User: The target is an HTH arsR-type domain-containing protein: MKTHTAPQKIDVDAIHKALANPLRREILGWLKNPSEHFSDQDFPLDYGVCAGKFEGRCGLSQSTVSVHLAALQRAGLVTSKRVGQWVFFKRNEAVIQAFIEHLNAEF

The starting binder is a nanobody: QLQLVESGGGLVQAGGSLRLSCTASGSSLAMGWFRQGPGKEREFVAVISIKSGTTYYVDSVKGRFTISRDNAKNTLYLQMNSLKSEDTAVYYCAAYAIEGGFLVIYWGKGTRVTVSS

Predicted complex (target, then binder):
């Protein structure tokens, strides 16, 4: 049974731009199964994945990873949660599903 | 693996027209065009839904570019009218698909468009 709520608004241009970069697509993939990729995180994965874990996995600088996470967040493809001094990222499944529906033209 | 082959790029005068084509080896949710100008990041141009035919364009090309598709030939087109020098770029065909539960984007090799003033 489908619930009828206000349509999820998306920024199509920002999403297309964010998805043009292969690392940003990989980050989204890792976040789909965070327990598989980030099992060494001390904090509960219910919070999301801590920003620092992406640096270790990518072998890239903090500033480089931060640019990619910011692009995903501006596109709405991830959300962040601050807990103390740490920031955690999750996939935004509502936006991702809305984008898939936009591509199928059920919008 | 979905393969995309673009064609139709070339040199054209400002104000002129050009039609790009892209043939695809398989099916997808949607197909589109991106472009990358000199010294710039790749940017979105237009997309068409394979099922519905609904289109979406970046503002800078609205009214000048038309994306369309021939489903029988599995071929994507971009009709570019009223071309400007800022349209100079390599144009990439893209196809959006779901594989193993993930959104995947396939890319062509690109076709160069040069607009001379």
């Amino acid at each position: 049974m489908k619930t009828h709520t206000a349509p999820q608004k998306i920024d199509v241009d920002a999403i297309h731009k964010a998805l043009a970069n292969p690392l940003r697509r990989e980050i989204l993939g890792w976040l789909k199964n965070p327990s598989e990729h980030f099992s060494d995180q001390d904090f509960p994965l219910d919070y999301g994945v801590c920003a620092g874990k992406f640096e270790g996995r990518c072998g890239l600088s903090q500033s480089t990873v931060s640019v990619h996470l910011a692009a995903l967040q501006r596109a709405g493809l991830v959300t962040s949660k601050r807990v103390g001094q740490w920031v955690f990222f999750k996939r935004n499944e509502a936006v991702i599903q809305a984008f898939i529906e936009h591509l199928n033209a059920e919008f | 693996q979905l393969q995309l082959v673009e064609s139709g790029g070339g040199l054209v005068q400002a104000g002129g027209s050009l039609r790009l084509s892209c043939t695809a080896s398989g099916s997808s949710l949607a197909m589109g065009w991106f472009r990358q100008g000199p010294g710039k990041e790749r940017e979105f141009v237009a997309v068409i839904s394979i099922k519905s035919g609904t289109t979406y364009y970046v503002d800078s090309v609205k009214g000048r570019f038309t994306i369309s598709r021939d489903n029988a030939k599995n071929t994507l087109y971009l009709q570019m009218n009223s071309l400007k020098s800022e349209d100079t770029a390599v144009y990439y065909c893209a196809a959006y698909a779901i594989e193993g539960g993930f959104l995947v984007i396939y890319w062509g090799k690109g076709t160069r468009v040069t607009v001379s003033s």

Where do they meet?

Reply: The site includes the target's helical residues from V12 to K32 and F99 to N104, strand residue R91, and the tail, A105 to F107. Numbering runs sequentially along each chain, without an antibody scheme. All structures and binding effects here are computed and would need confirming by experiment.

User: Binder L29 touches target L103 and N104, and the binder's own L103 touches target F99. What does a candidate with L29E and L103F do?

Reply: It is expected to reduce affinity. Its placement is uncertain, and neither substitution can be blamed individually.

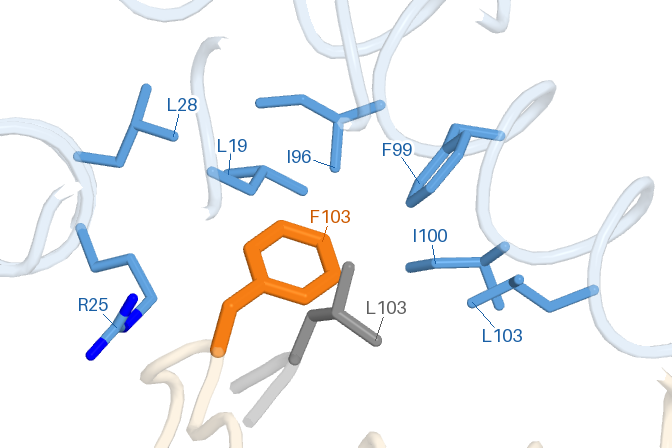
L103F near target L19, F99 and I100, with the old side chain gray, the new orange and target residues blue. Each close-up shows one of several predicted models, with close polar atoms joined by dashes; the text counts only contacts that most of the models share.

User: Binder F102 rests against target K32. What about F102E?

Reply: Predicted affinity is higher, making this the parent, the design that further substitutions build on. E102 still touches target K32 and forms salt bridges with it and R91, so complementary charge probably helps. Binder S49 also gains a hydrogen bond to target N104's backbone.

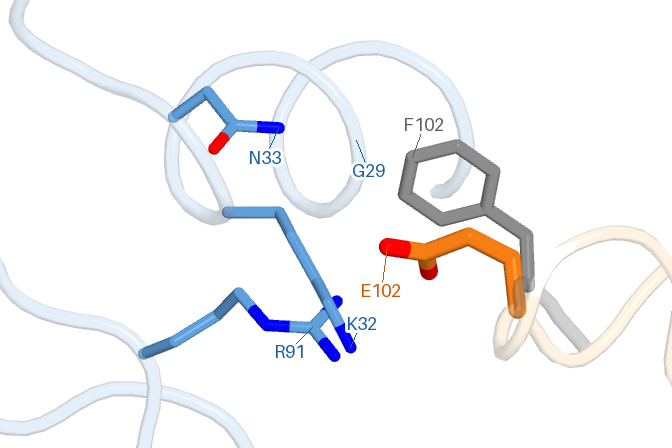
F102E beside target K32 and R91.

User: Binder S52 touches target A105 and hydrogen-bonds to its backbone. How does S52R fare?

Reply: It is predicted to bind far worse. No reliable arrangement emerges to show why.

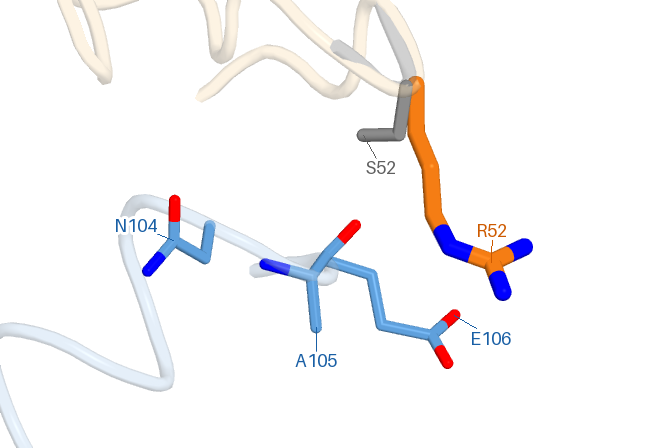
S52R near target N104, A105 and E106.

User: Binder S49 hydrogen-bonds to the backbone of target L103 and N104. And S49T?

Reply: This candidate underperforms in silico. Its geometry is unresolved, though the added methyl might disturb those bonds in this parent.

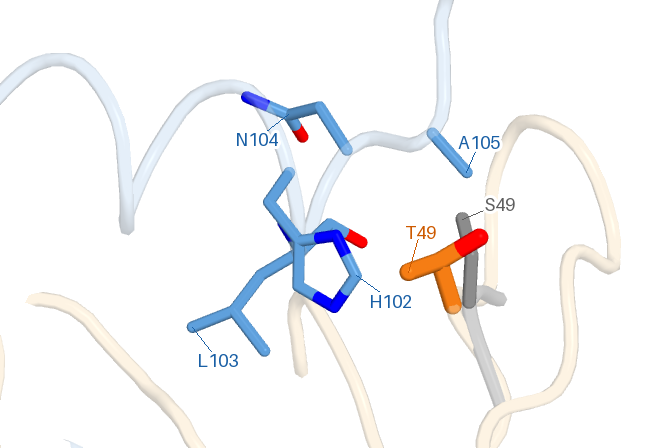
S49T overlaid on the parent's pose, near target L103 and N104.

User: Binder Y56 lies against target V12 and H102. What happens with Y56S?

Reply: Predicted affinity is lower, with no dependable placement. This parent may rely on the ring's packing.

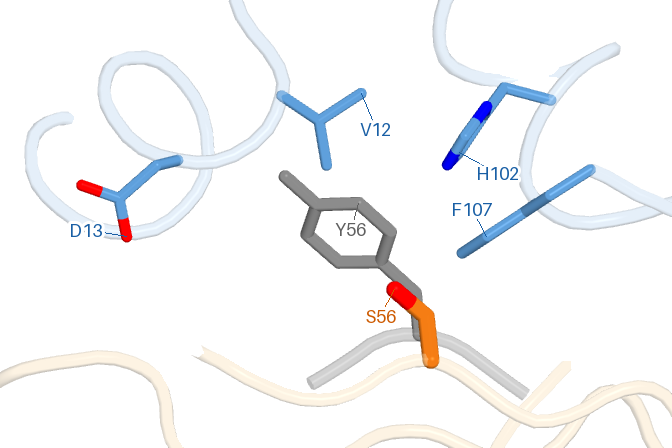
Y56S near target V12, D13 and H102.

User: What if S49T and S52R come together, replacing both serines that bond to the target's backbone?

Reply: The pair is expected to enhance affinity and is carried forward. T49 contacts target L103, while R52 reaches target E106 and F107, hydrogen-bonding to the latter's backbone. Binder K51 gains a hydrogen bond to target N104, though binder E41 loses a salt bridge to target R24. Each substitution underperforms alone, so together they may seat the target's tail differently.

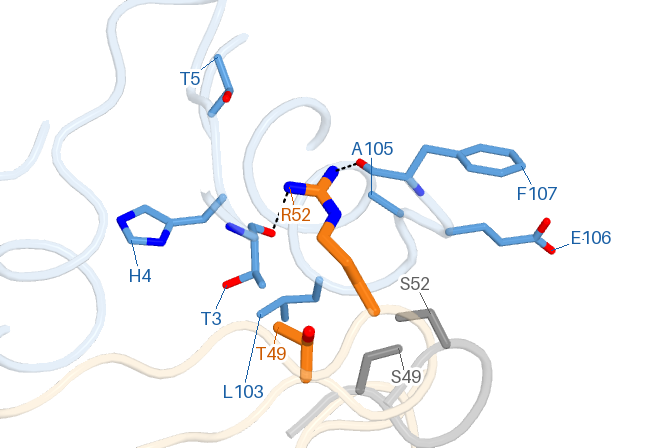
S49T and S52R with target L103, A105, E106 and F107.

User: Binder Y96 hydrogen-bonds to target H16 and touches H16, F99 and L103, while binder I105 meets target L19. What about Y96G with I105H?

Reply: Predicted affinity is much lower, and the complex is poorly defined. Removing the ring plausibly leaves a cavity, but the more polar histidine could also contribute.

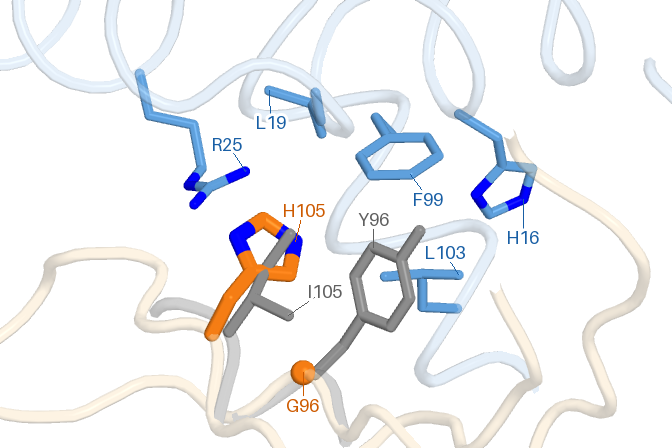
Y96G and I105H overlaid on the parent's pose, near target H16, L19 and F99.

User: Binder E102 pairs with target K32 and R91. What does reverting it with E102F do?

Reply: It is expected to reduce affinity sharply. The placement is unreliable, but phenylalanine cannot form those salt bridges, a likely cause.

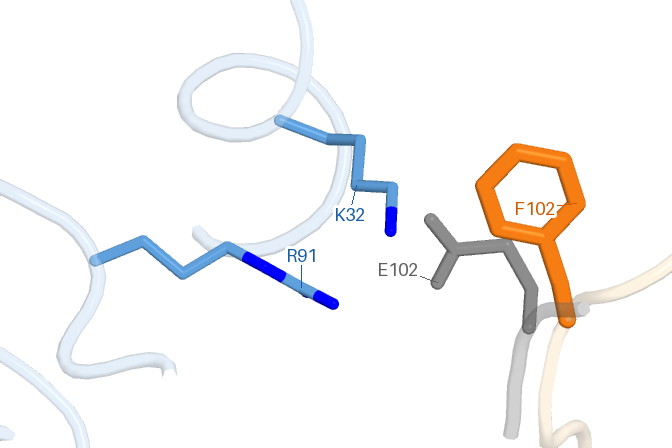
E102F overlaid on the parent's pose, beside target K32 and R91.

User: And E102M, facing the same basic pair?

Reply: It too is predicted to bind far worse, without a settled arrangement. Methionine is flexible but neutral, suggesting that the negative charge is what counts.

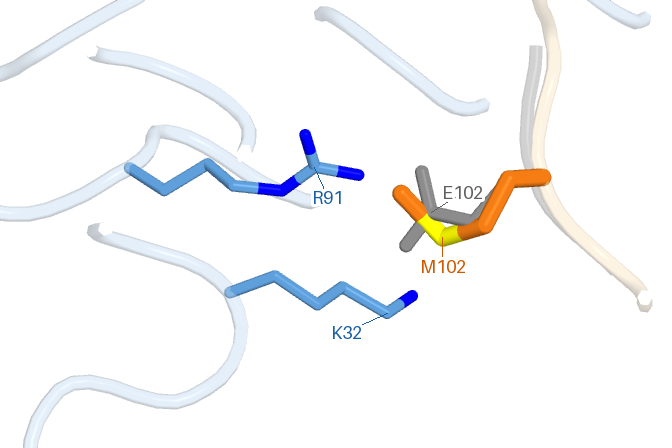
E102M overlaid on the parent's pose, beside target K32 and R91.

User: Binder Y56 now hydrogen-bonds to target H102, besides touching it and V12. How does Y56D do?

Reply: It underperforms badly in silico. No trustworthy structure results, but aspartate might be repelled by nearby target D13.

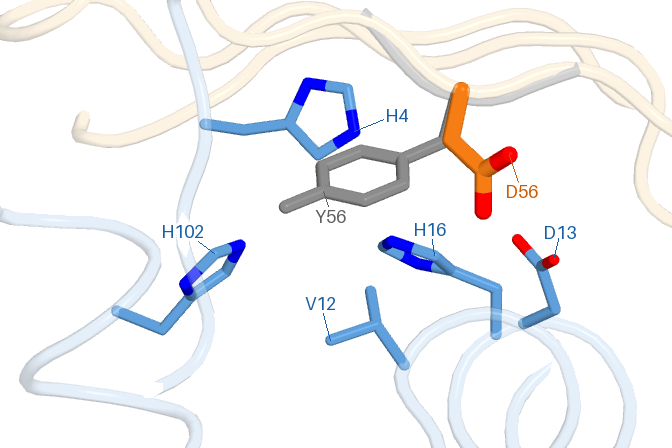
Y56D overlaid on the parent's pose, near target V12, D13 and H102.

User: And replacing that same tyrosine through Y56S, in the current parent?

Reply: This time it is predicted to bind better, and becomes the parent. S56 only grazes target V12, D13 and H16. Binder F44 gains contact with target D13, and binder I105 with target R25, while binder R52 loses its bond to target F107. A small neutral residue may let the interface resettle once T49 and R52 are present.

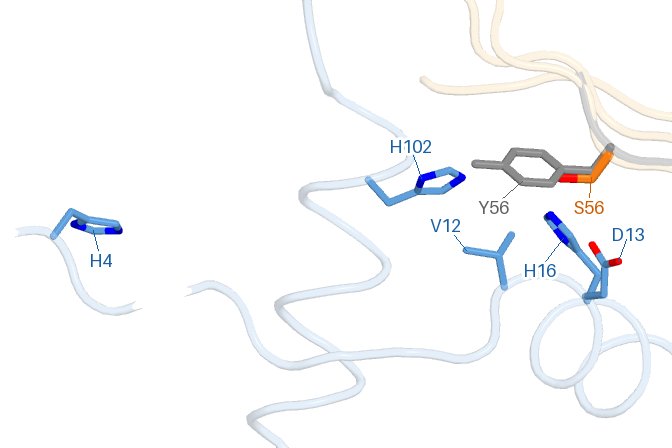
Y56S near target V12, D13 and H16.

User: Binder K51 lies against target N104 and E106, with a hydrogen bond to the first and a salt bridge to the second. What about K51Y?

Reply: Predicted affinity is lower. Tyrosine touches both residues but makes neither polar link, the probable cost. Binder R52 also loses its backbone bond to target A105.

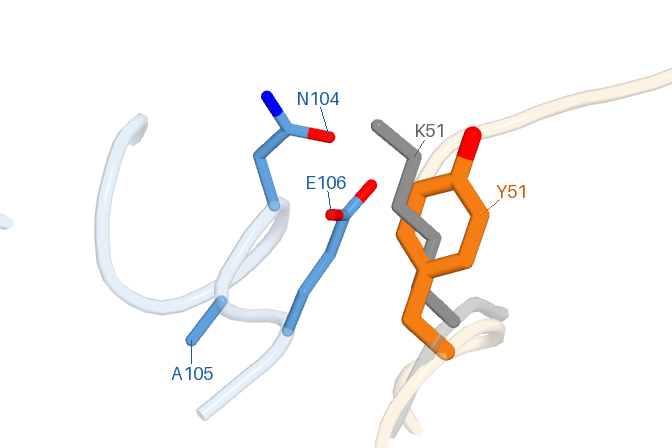
K51Y beside target N104 and E106.

User: Binder L29 still contacts target L103 and N104. What does L29S do?

Reply: Predicted affinity is essentially unchanged, so the parent stays. S29 touches target L103 and hydrogen-bonds to N104, perhaps compensating as binder K51 lets go of that asparagine.

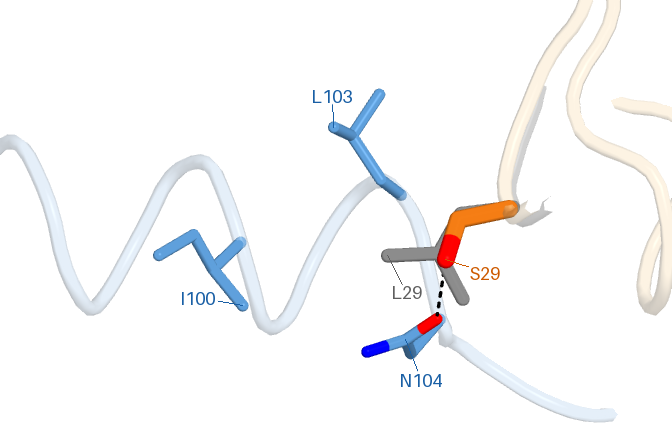
L29S near target I100, L103 and N104.

User: Binder V47 and Y96 both meet target H16, the tyrosine with a hydrogen bond. How about V47W with Y96F?

Reply: The candidate is predicted to bind much worse and cannot be placed reliably. Tryptophan may crowd target H16, and phenylalanine lacks the bonding hydroxyl, but their effects cannot be separated.

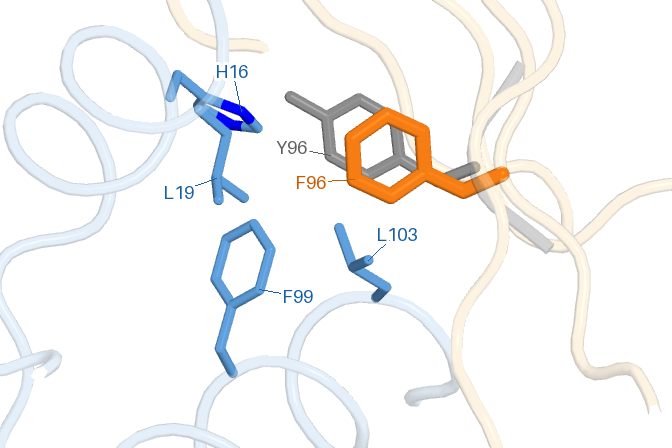
Y96F overlaid on the parent's pose, near target H16, F99 and L103.

User: Back at binder K51, linked to target N104 and E106, what does K51V do?

Reply: It is expected to reduce affinity greatly. Valine retains only contact with target E106, probably lacking the reach and charge for more. Binder F44 loses target K17, and binder R52 its backbone bond to target A105.

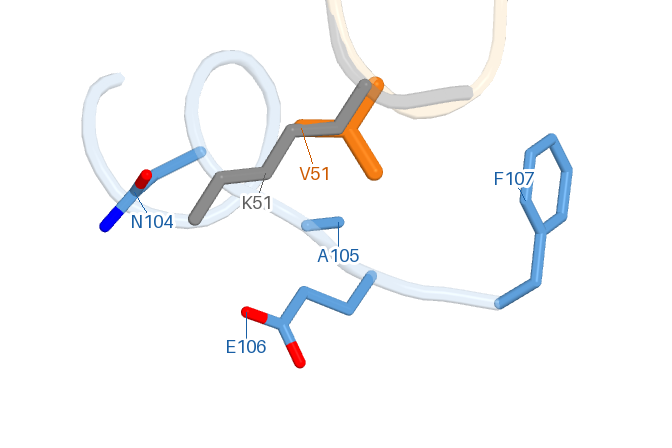
K51V near target N104, A105 and E106.

User: And K51S, putting a small polar residue by that same pair?

Reply: It underperforms in silico. Serine merely brushes target N104 through F107, apparently too short to replace lysine's links, and the backbone bond between binder R52 and target A105 again disappears.

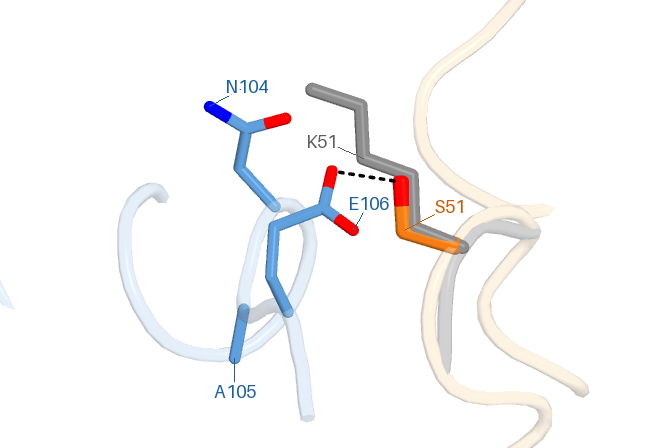
K51S near target N104, A105 and E106.

User: Binder R52 lies along target A105 to F107, bonding to the backbone of A105 and E106. What about R52G?

Reply: It is predicted to bind about equally, and the parent is retained. Glycine keeps the backbone bond to target A105, although binder K51 loses its salt bridge. At this stage the main chain seems to matter more than the arginine side chain.

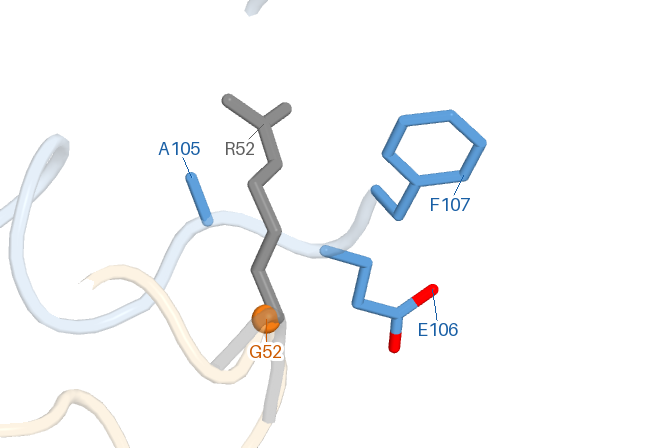
R52G beside target A105, E106 and F107.

User: Binder T49 sits against target L103. What does T49F do?

Reply: Predicted affinity is far lower. The nanobody docks differently, with F49 against target D42, F43 and W86, suggesting that the ring does not fit the original site.

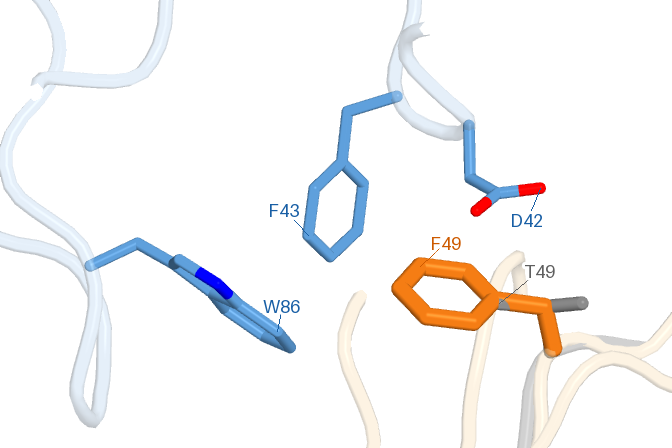
T49F near target D42, F43 and W86, with the parent overlaid on the candidate's pose.

User: Which design comes out best overall?

Reply: The one carrying S49T, S52R, Y56S and F102E, which is predicted to bind far better than the start: QLQLVESGGGLVQAGGSLRLSCTASGSSLAMGWFRQGPGKEREFVAVITIKRGTTSYVDSVKGRFTISRDNAKNTLYLQMNSLKSEDTAVYYCAAYAIEGGELVIYWGKGTRVTVSS

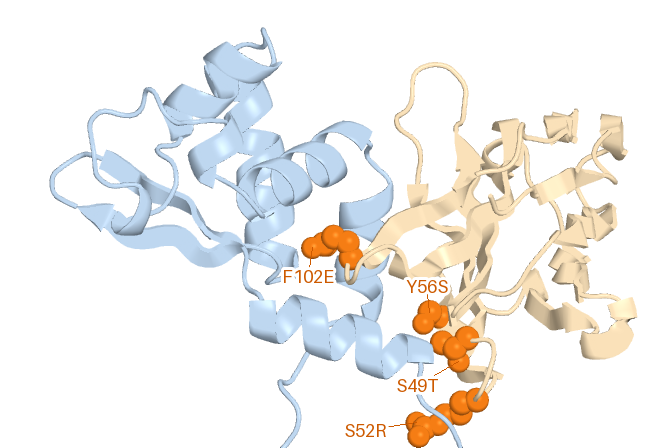
The final complex, with the target pale blue, the binder pale orange and substituted side chains as orange spheres.

User: What does this target want from a binder?

Reply: The predictions favor glutamate at binder position 102, facing target K32 and R91, and lysine at 51, reaching target N104 and E106. In the confidently modelled complex, binder Y96 lies against target H16, F99 and L103, with further hydrophobic packing from binder F44, V47, I98, L103 and I105, though their individual contributions are untested.

They also favor T49 and R52 introduced together and, with that pair present, a small neutral serine at 56. In that setting, position 29 tolerates serine and 52 tolerates glycine. They argue against neutral replacements at 51 or 102, aspartate at 56, a bulky ring at 49, and the paired substitutions that remove Y96.